# Side-chain changes in a minibinder against a rhodanese domain protein

The starting design was a helical minibinder of 81 residues, modelled with its first two helices resting against a rhodanese domain-containing protein from a viral metagenome. All structures and binding outcomes here came from computation, not experiment.

The target, possibly one domain of a longer protein: MGNSQSVTKINFEDVQFAINTKQYILINTLGDGDQDCLIHGTINAMQEVDLFTNLIKKDNKNIRIIVYGRNCADDKLSTKVKQLADLGFYNVYVYVGGLFEWMLLQDIYGSKEFPTTKKEVDFLKYNSKKRLNVNLMLE

The starting binder: NRVREEVESYEEMLRKRAGSMGSDQEAIDFLRAMLFLRRLRLHPLETSPDAGDPETQMEIEIVRQEIAVVIDLIEEYEAQQ

This is the structural model for those sequences.
Amino acid sequence: MGNSQSVTKINFEDVQFAINTKQYILINTLGDGDQDCLIHGTINAMQEVDLFTNLIKKDNKNIRIIVYGRNCADDKLSTKVKQLADLGFYNVYVYVGGLFEWMLLQDIYGSKEFPTTKKEVDFLKYNSKKRLNVNLMLE
Amino acid sequence: NRVREEVESYEEMLRKRAGSMGSDQEAIDFLRAMLFLRRLRLHPLETSPDAGDPETQMEIEIVRQEIAVVIDLIEEYEAQQ
């Protein structure tokens, strides 16, 4: 059965638009210890509980939310979207390219076009794991 | 000094990653990719209408020194082959 709960996937231009219009809440799935460098305007994960608790209390669930992960292989996005839907938040968009894509584009085009909360020179730290041509002979 | 700090941070990252690769050729391939990306960054900065701005000039200087670092590292690895 097709999932009537399928989420809209957006590109980096949409994220740039969201930052500039300030009509979207940006959140991430990177983990509590990895909040130092985020796309500009992203809510720190440690503040998310307070934010959403307040929105629920005010019955303000029509807000627009963008969720992104570390990279395109992130496996936490679907769980996050489901959690939001269970709480009544359905205006949710997913930036699948994630922080890795943003940081690579920042390296090429500069931080003015791709702002972040901190300078990070090692964009490769956000890349996904290599899966092919690994040590298969040991298995 | 921001220029020095950024270039030293970049060089430290390059040496760490290149040194952790499985062969000198993999390190060289990585460094050539990084050189390509630094050159891609430099061109828009130098041809920008804002190229005369002090902040843009600082970024140009940083990127130029980073390019020099990458080239030196490539030569270092090539000399070991």

On the binder's first helix, Met13 lay against target Asp122, while Arg17 formed a salt bridge with that aspartate and leaned on target Leu124. The second helix set Phe30 against target Leu124, Met34 against target Phe123, and Leu37 against target Ile108 and Phe123. Further along, binder Arg38 paired with the charge of target Asp107 and hydrogen-bonded to its backbone. Binder Arg41 rested on target Tyr109 and hydrogen-bonded to the backbone there.

Every change was made in the binder. Each design was built from, and compared with, the best one so far, called the reference.

## 1. Methionine 21 to glutamate

Changing methionine 21 to glutamate made predicted binding far weaker. Met21 sat in a loop without lasting contact with the target, yet the new design could not be placed reliably. The contacts did not explain this loss, and the starting design remained the reference.

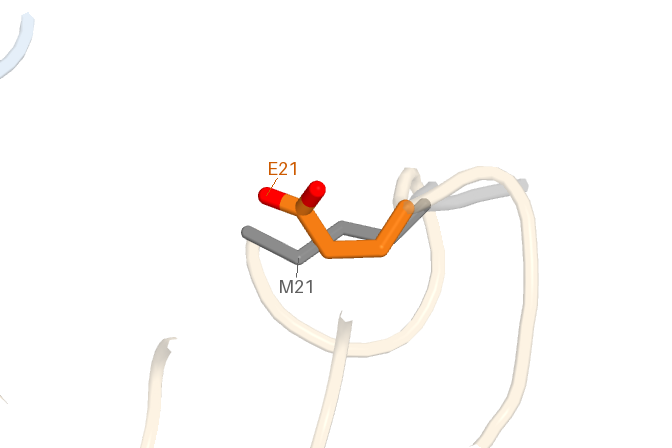
Methionine 21 to glutamate, overlaid on the reference pose, with the old side chain gray and the new one orange; target residues, blue in other close-ups, are too distant to appear. Dashes in these pictures mark polar contacts in a single prediction; the discussion ignores those that don't recur across predictions.

## 2. Leucine 37 to methionine

With leucine 37 changed to methionine, the design came out far behind in the prediction. Leucine had nestled against target Ile108 and Phe123, whereas methionine left the binding arrangement uncertain. Both are hydrophobic, so leucine's compact, branched shape may have mattered.

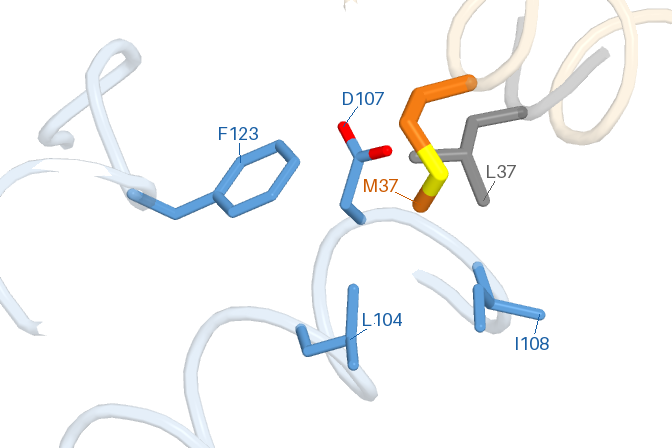
Leucine 37 to methionine, with target Leu104, Asp107, Ile108 and Phe123.

## 3. Methionine 13 to arginine, arginine 17 to alanine

Predicted affinity fell sharply on changing methionine 13 to arginine and arginine 17 to alanine. Both original residues had met target Asp122, and no trustworthy complex emerged without them. An arginine one turn earlier apparently could not substitute for the old salt bridge, though either change could have caused the loss.

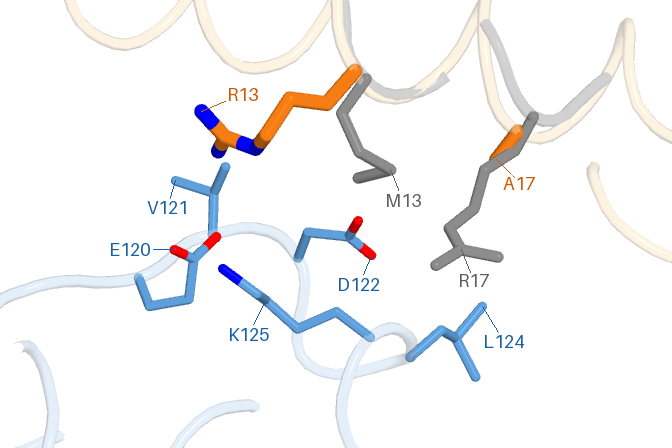
Methionine 13 to arginine and arginine 17 to alanine, overlaid on the reference pose near target Val121, Asp122 and Leu124.

## 4. Glutamate 6 to tyrosine, arginine 17 to methionine

Changing glutamate 6 to tyrosine and arginine 17 to methionine was strongly disfavored by the calculation. Binder Glu6 had only grazed target Lys119, while Arg17 had engaged target Asp122 and Leu124. Methionine cannot form a salt bridge, which may explain why the binder found no dependable position, but the tyrosine's share was unknown.

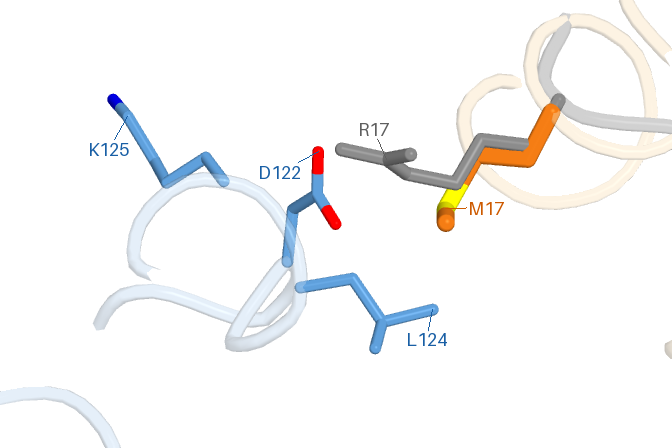
Arginine 17 to methionine, overlaid on the reference pose beside target Asp122, Leu124 and Lys125.

## 5. Phenylalanine 30 to asparagine, arginine 41 to lysine

The design changing phenylalanine 30 to asparagine and arginine 41 to lysine was much less likely to bind, by the model. The old side chains had covered target Leu124 and Tyr109, respectively; the new contacts were uncertain. Asparagine offers little hydrophobic surface and lysine lacks arginine's flat hydrogen-bonding group, so either could have been responsible.

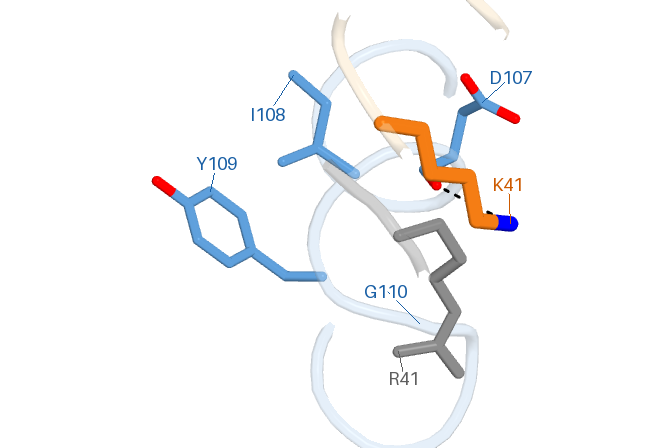
Arginine 41 to lysine, with target Asp107, Ile108, Tyr109 and Gly110.

## 6. Methionine 13 to phenylalanine, phenylalanine 30 to tyrosine

Together, methionine 13 to phenylalanine and phenylalanine 30 to tyrosine gave much weaker predicted binding. The original residues had lain against target Asp122 and Leu124, and the altered binder had no well-defined placement. A rigid ring at 13 or an added hydroxyl at 30 may have fitted poorly.

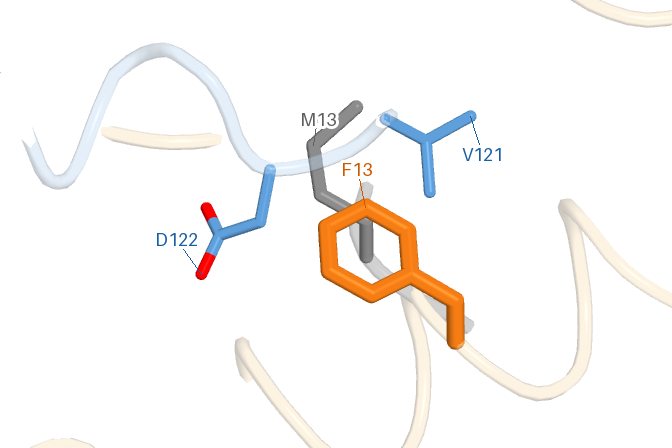
Methionine 13 to phenylalanine, with target Val121 and Asp122.

## 7. Arginine 41 to tryptophan

Changing arginine 41 to tryptophan sent predicted affinity steeply down. Arginine had combined packing against target Tyr109 with hydrogen bonding to its backbone. The bulky tryptophan ring probably could not reproduce that reach and geometry, and the model gave no convincing complex.

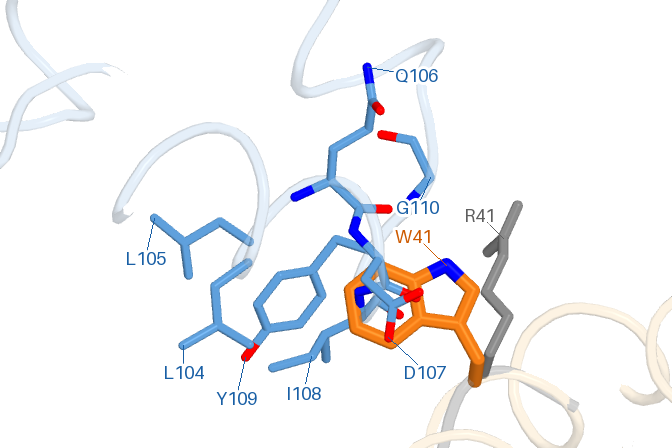
Arginine 41 to tryptophan, overlaid on the reference pose beside target Leu104 through Gly110.

## 8. Arginine 17 to alanine, methionine 34 to isoleucine

Arginine 17 to alanine, paired with methionine 34 to isoleucine, came out far behind in the prediction. The pair removed the salt bridge to target Asp122 and reshaped the side chain facing target Phe123, leaving the binder's position in doubt. Their effects could not be separated, and the starting design was still the reference.

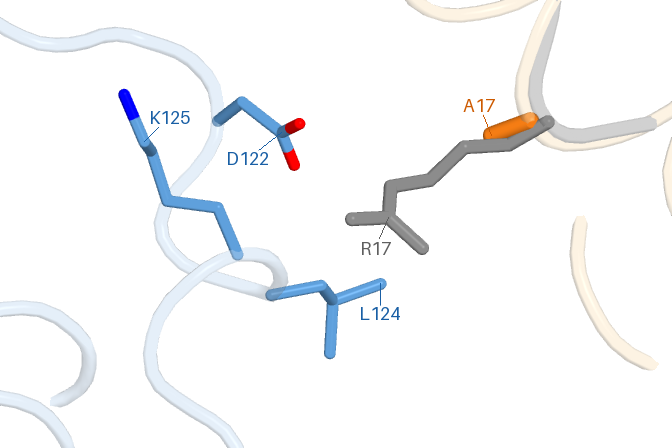
Arginine 17 to alanine, overlaid on the reference pose beside target Asp122, Leu124 and Lys125.

## 9. Glutamate 66 to arginine

Changing glutamate 66 to arginine made predicted binding stronger, and this design became the reference. Glu66, on the third helix, had made no persistent target contact, and arginine only brushed target Val121. Elsewhere, binder Glu6 now packed against target Lys119. The benefit may have been indirect, through a small shift in seating or a more suitable charge near a target stretch that includes Asp122.

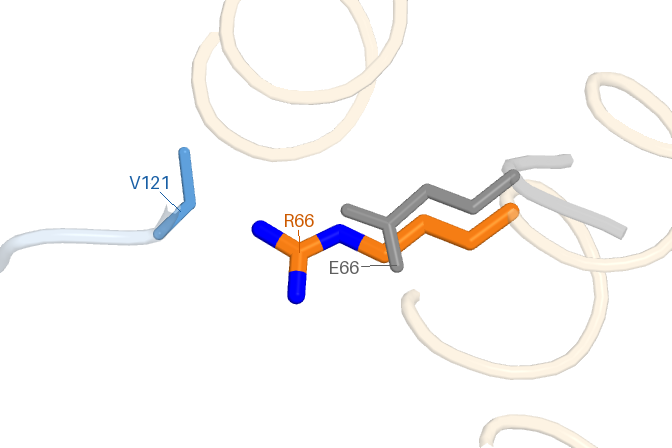
Glutamate 66 to arginine, with target Val121.

## 10. Serine 9 to glycine, methionine 34 to isoleucine

Predicted affinity dropped far below the reference on changing serine 9 to glycine and methionine 34 to isoleucine. Serine had skimmed target Val121 and methionine had rested on target Phe123; afterwards, no reliable arrangement was found. Glycine can loosen a helix, and isoleucine has less reach than methionine. Isoleucine 34 had now appeared twice, but never alone.

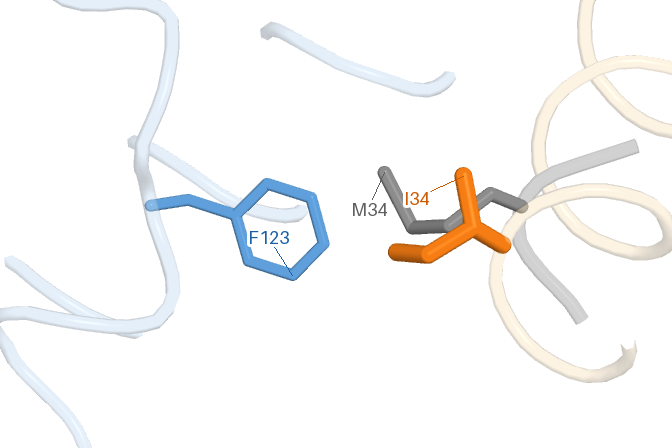
Methionine 34 to isoleucine, with target Phe123.

## 11. Glutamate 6 to phenylalanine, arginine 38 to lysine

With glutamate 6 changed to phenylalanine and arginine 38 to lysine, the design was far less likely to bind, by the model. In the reference, these residues formed salt bridges with target Lys119 and Asp107, respectively. Phenylalanine removed the first charge, while lysine kept the second but perhaps not arginine's hydrogen bond to the Asp107 backbone. The new complex was too uncertain to show which mattered.

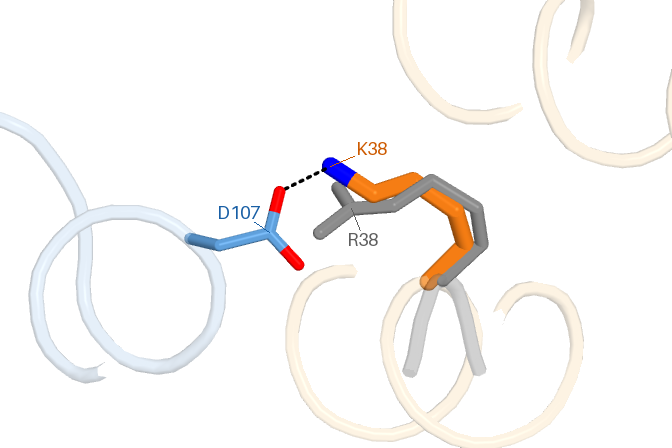
Arginine 38 to lysine, with target Asp107.

## 12. Serine 9 to alanine, proline 44 to valine

Changing serine 9 to alanine and proline 44 to valine raised predicted affinity greatly, and both joined Arg66 in the new reference. Alanine, like serine, only grazed target Val121. Valine settled against target Tyr109, whereas proline had had no regular target partner. Binder Arg41 stopped packing on that tyrosine but kept its backbone hydrogen bond there, and now also lay against target Ile108 and bonded to its backbone.

The contacts suggested that valine supplied useful hydrophobic cover and let Arg41 rearrange. However, both new residues suit a helix better than those they replaced, and neither change was tested alone.

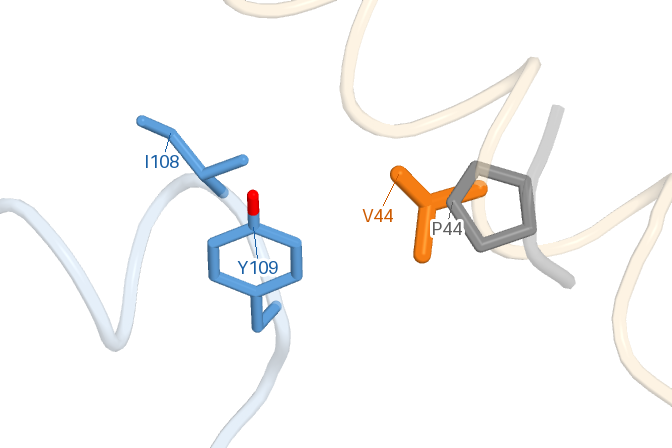
Proline 44 to valine, with target Ile108 and Tyr109.

## 13. Glutamate 6 to asparagine

Glutamate 6 to asparagine weakened predicted binding and was not kept. Glutamate had formed a salt bridge with target Lys119, while the shorter, neutral asparagine made no sustained contact. This suggested that the charge pair made a useful contribution.

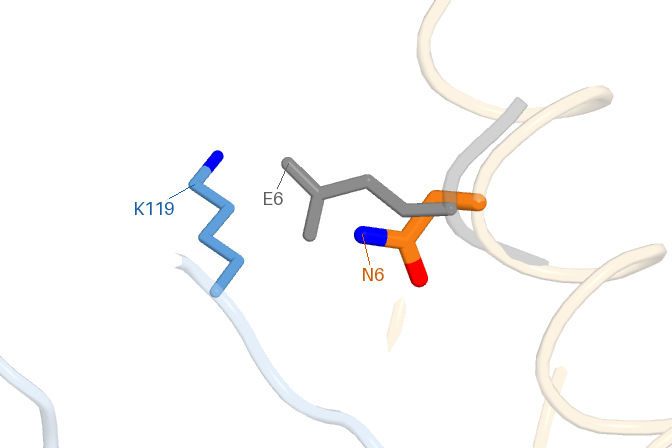
Glutamate 6 to asparagine, with target Lys119.

## 14. Aspartate 50 to tyrosine

Changing aspartate 50 to tyrosine left predicted binding about the same, so the reference stood. The loop aspartate had lightly touched target Lys112, and tyrosine found no lasting partner. Binder Arg41 regained its packing against target Tyr109, without evident net benefit.

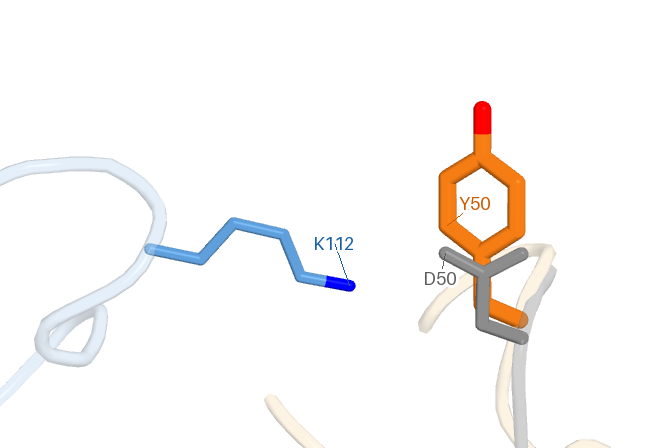
Aspartate 50 to tyrosine, with target Lys112.

## 15. Arginine 41 to glutamate

Arginine 41 to glutamate was heavily disfavored by the calculation. Arginine had hydrogen-bonded to the backbone of target Ile108 and Tyr109, and without it the binder could not be positioned with confidence. A charged glutamate cannot donate such bonds. Together with the tryptophan result, this suggested a need for a long, positively charged donor.

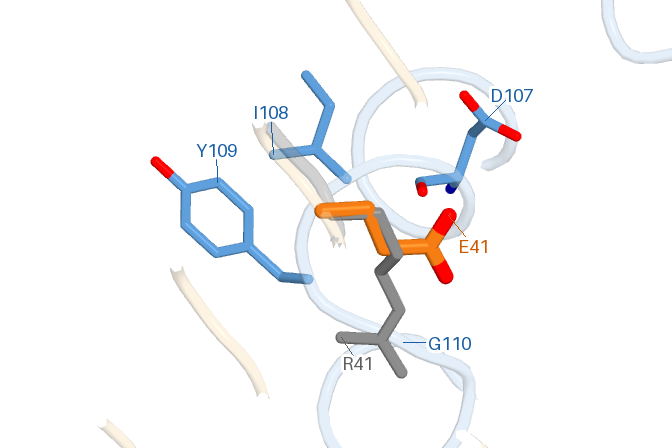
Arginine 41 to glutamate, overlaid on the reference pose beside target Asp107, Ile108, Tyr109 and Gly110.

## 16. Arginine 17 to leucine

With arginine 17 changed to leucine, predicted affinity fell a long way. Arginine had lain across target Asp122 and Leu124 while pairing with the aspartate's charge; leucine yielded no settled complex. This change isolated position 17 and suggested that hydrophobic surface could not replace arginine's reach and charge, consistent with the earlier alanine and methionine designs.

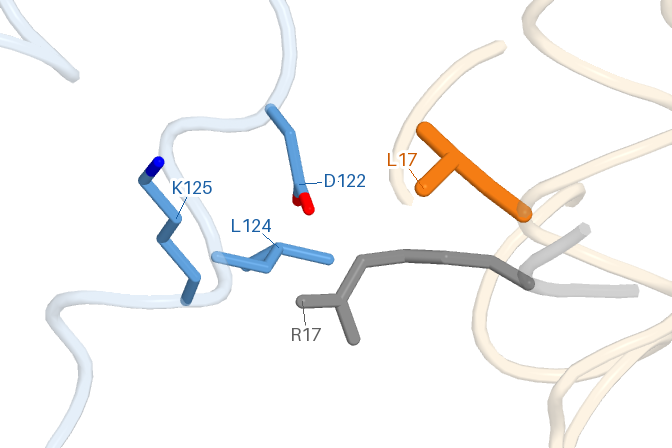
Arginine 17 to leucine, with target Asp122, Leu124 and Lys125.

## 17. Methionine 34 to tyrosine

Changing methionine 34 to tyrosine put the design far behind in the prediction. Tyrosine kept methionine's contact with target Phe123, and added packing and a backbone hydrogen bond with target Leu124. But binder Arg17 and Phe30 both lost their packing on that leucine, and binder Leu37 came away from target Ile108. The larger ring seemed to gain its contacts by displacing its neighbors.

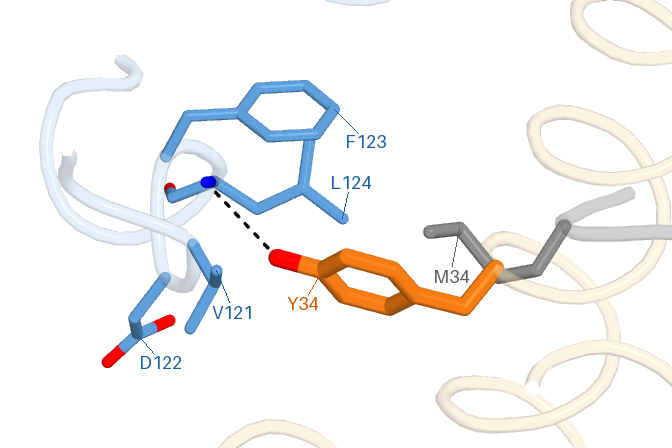
Methionine 34 to tyrosine, with target Val121, Asp122, Phe123 and Leu124.

## 18. Leucine 37 to threonine

Leucine 37 to threonine made predicted binding much weaker. Threonine still met target Phe123 and hydrogen-bonded to target Asp107, but lacked leucine's contact with target Ile108. Binder Arg17 also lost its packing on target Leu124, and binder Arg66 came near the similarly charged target Lys119. The new polar bond apparently did not repay the lost packing and possible repulsion.

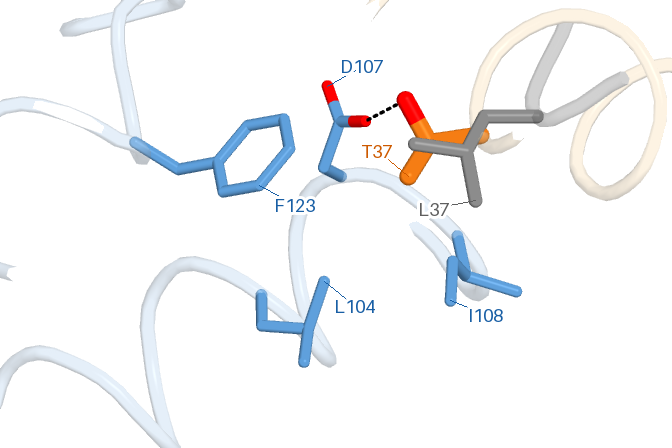
Leucine 37 to threonine, with target Leu104, Asp107, Ile108 and Phe123.

## The final design and what the target wants

Design 12 was the best overall, carrying serine 9 to alanine, proline 44 to valine and glutamate 66 to arginine. Its predicted binding was far stronger than that of the start, and its interface was modelled with confidence.

The final binder: NRVREEVEAYEEMLRKRAGSMGSDQEAIDFLRAMLFLRRLRLHVLETSPDAGDPETQMEIEIVRQRIAVVIDLIEEYEAQQ

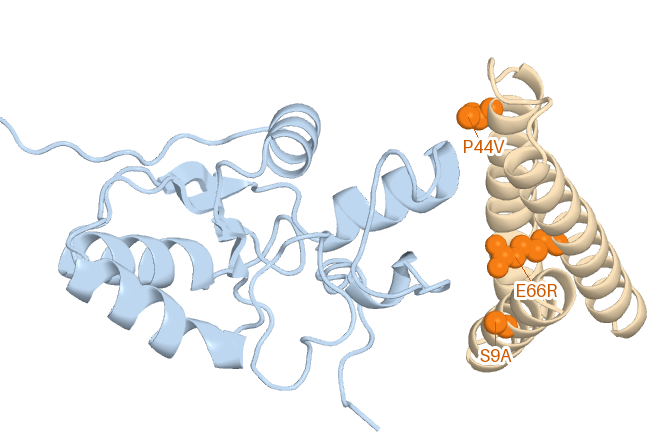
The final complex, with the target pale blue, the binder pale orange and the side chains that differ from the start as orange spheres.

The predictions favored a closely fitted hydrophobic face on the binder's second helix: Phe30 on target Leu124, Met34 on target Phe123, Leu37 on target Ile108 and Phe123, Leu40 on target Ile108, and Val44 on target Tyr109. From the first helix, Met13 covered target Val121 and Asp122.

Around that face, they favored arginine at 17 for target Asp122, arginine at 41 for the target backbone at Ile108 and Tyr109, and glutamate at 6 for target Lys119. Arginine at 38 suited target Asp107, although, like binder positions 9, 13, 30 and 44, it was only changed alongside another residue. Arginine at 66 was favored despite little direct contact.

The changes to avoid, by the model, were removing the charges at binder positions 6, 17 and 41, putting a flexible or small polar side chain at 37, and placing a bulky tyrosine at 34. A new hydrogen bond did not rescue designs that lost existing packing, and glutamate at 21 showed that even a position outside the interface could be costly in the prediction.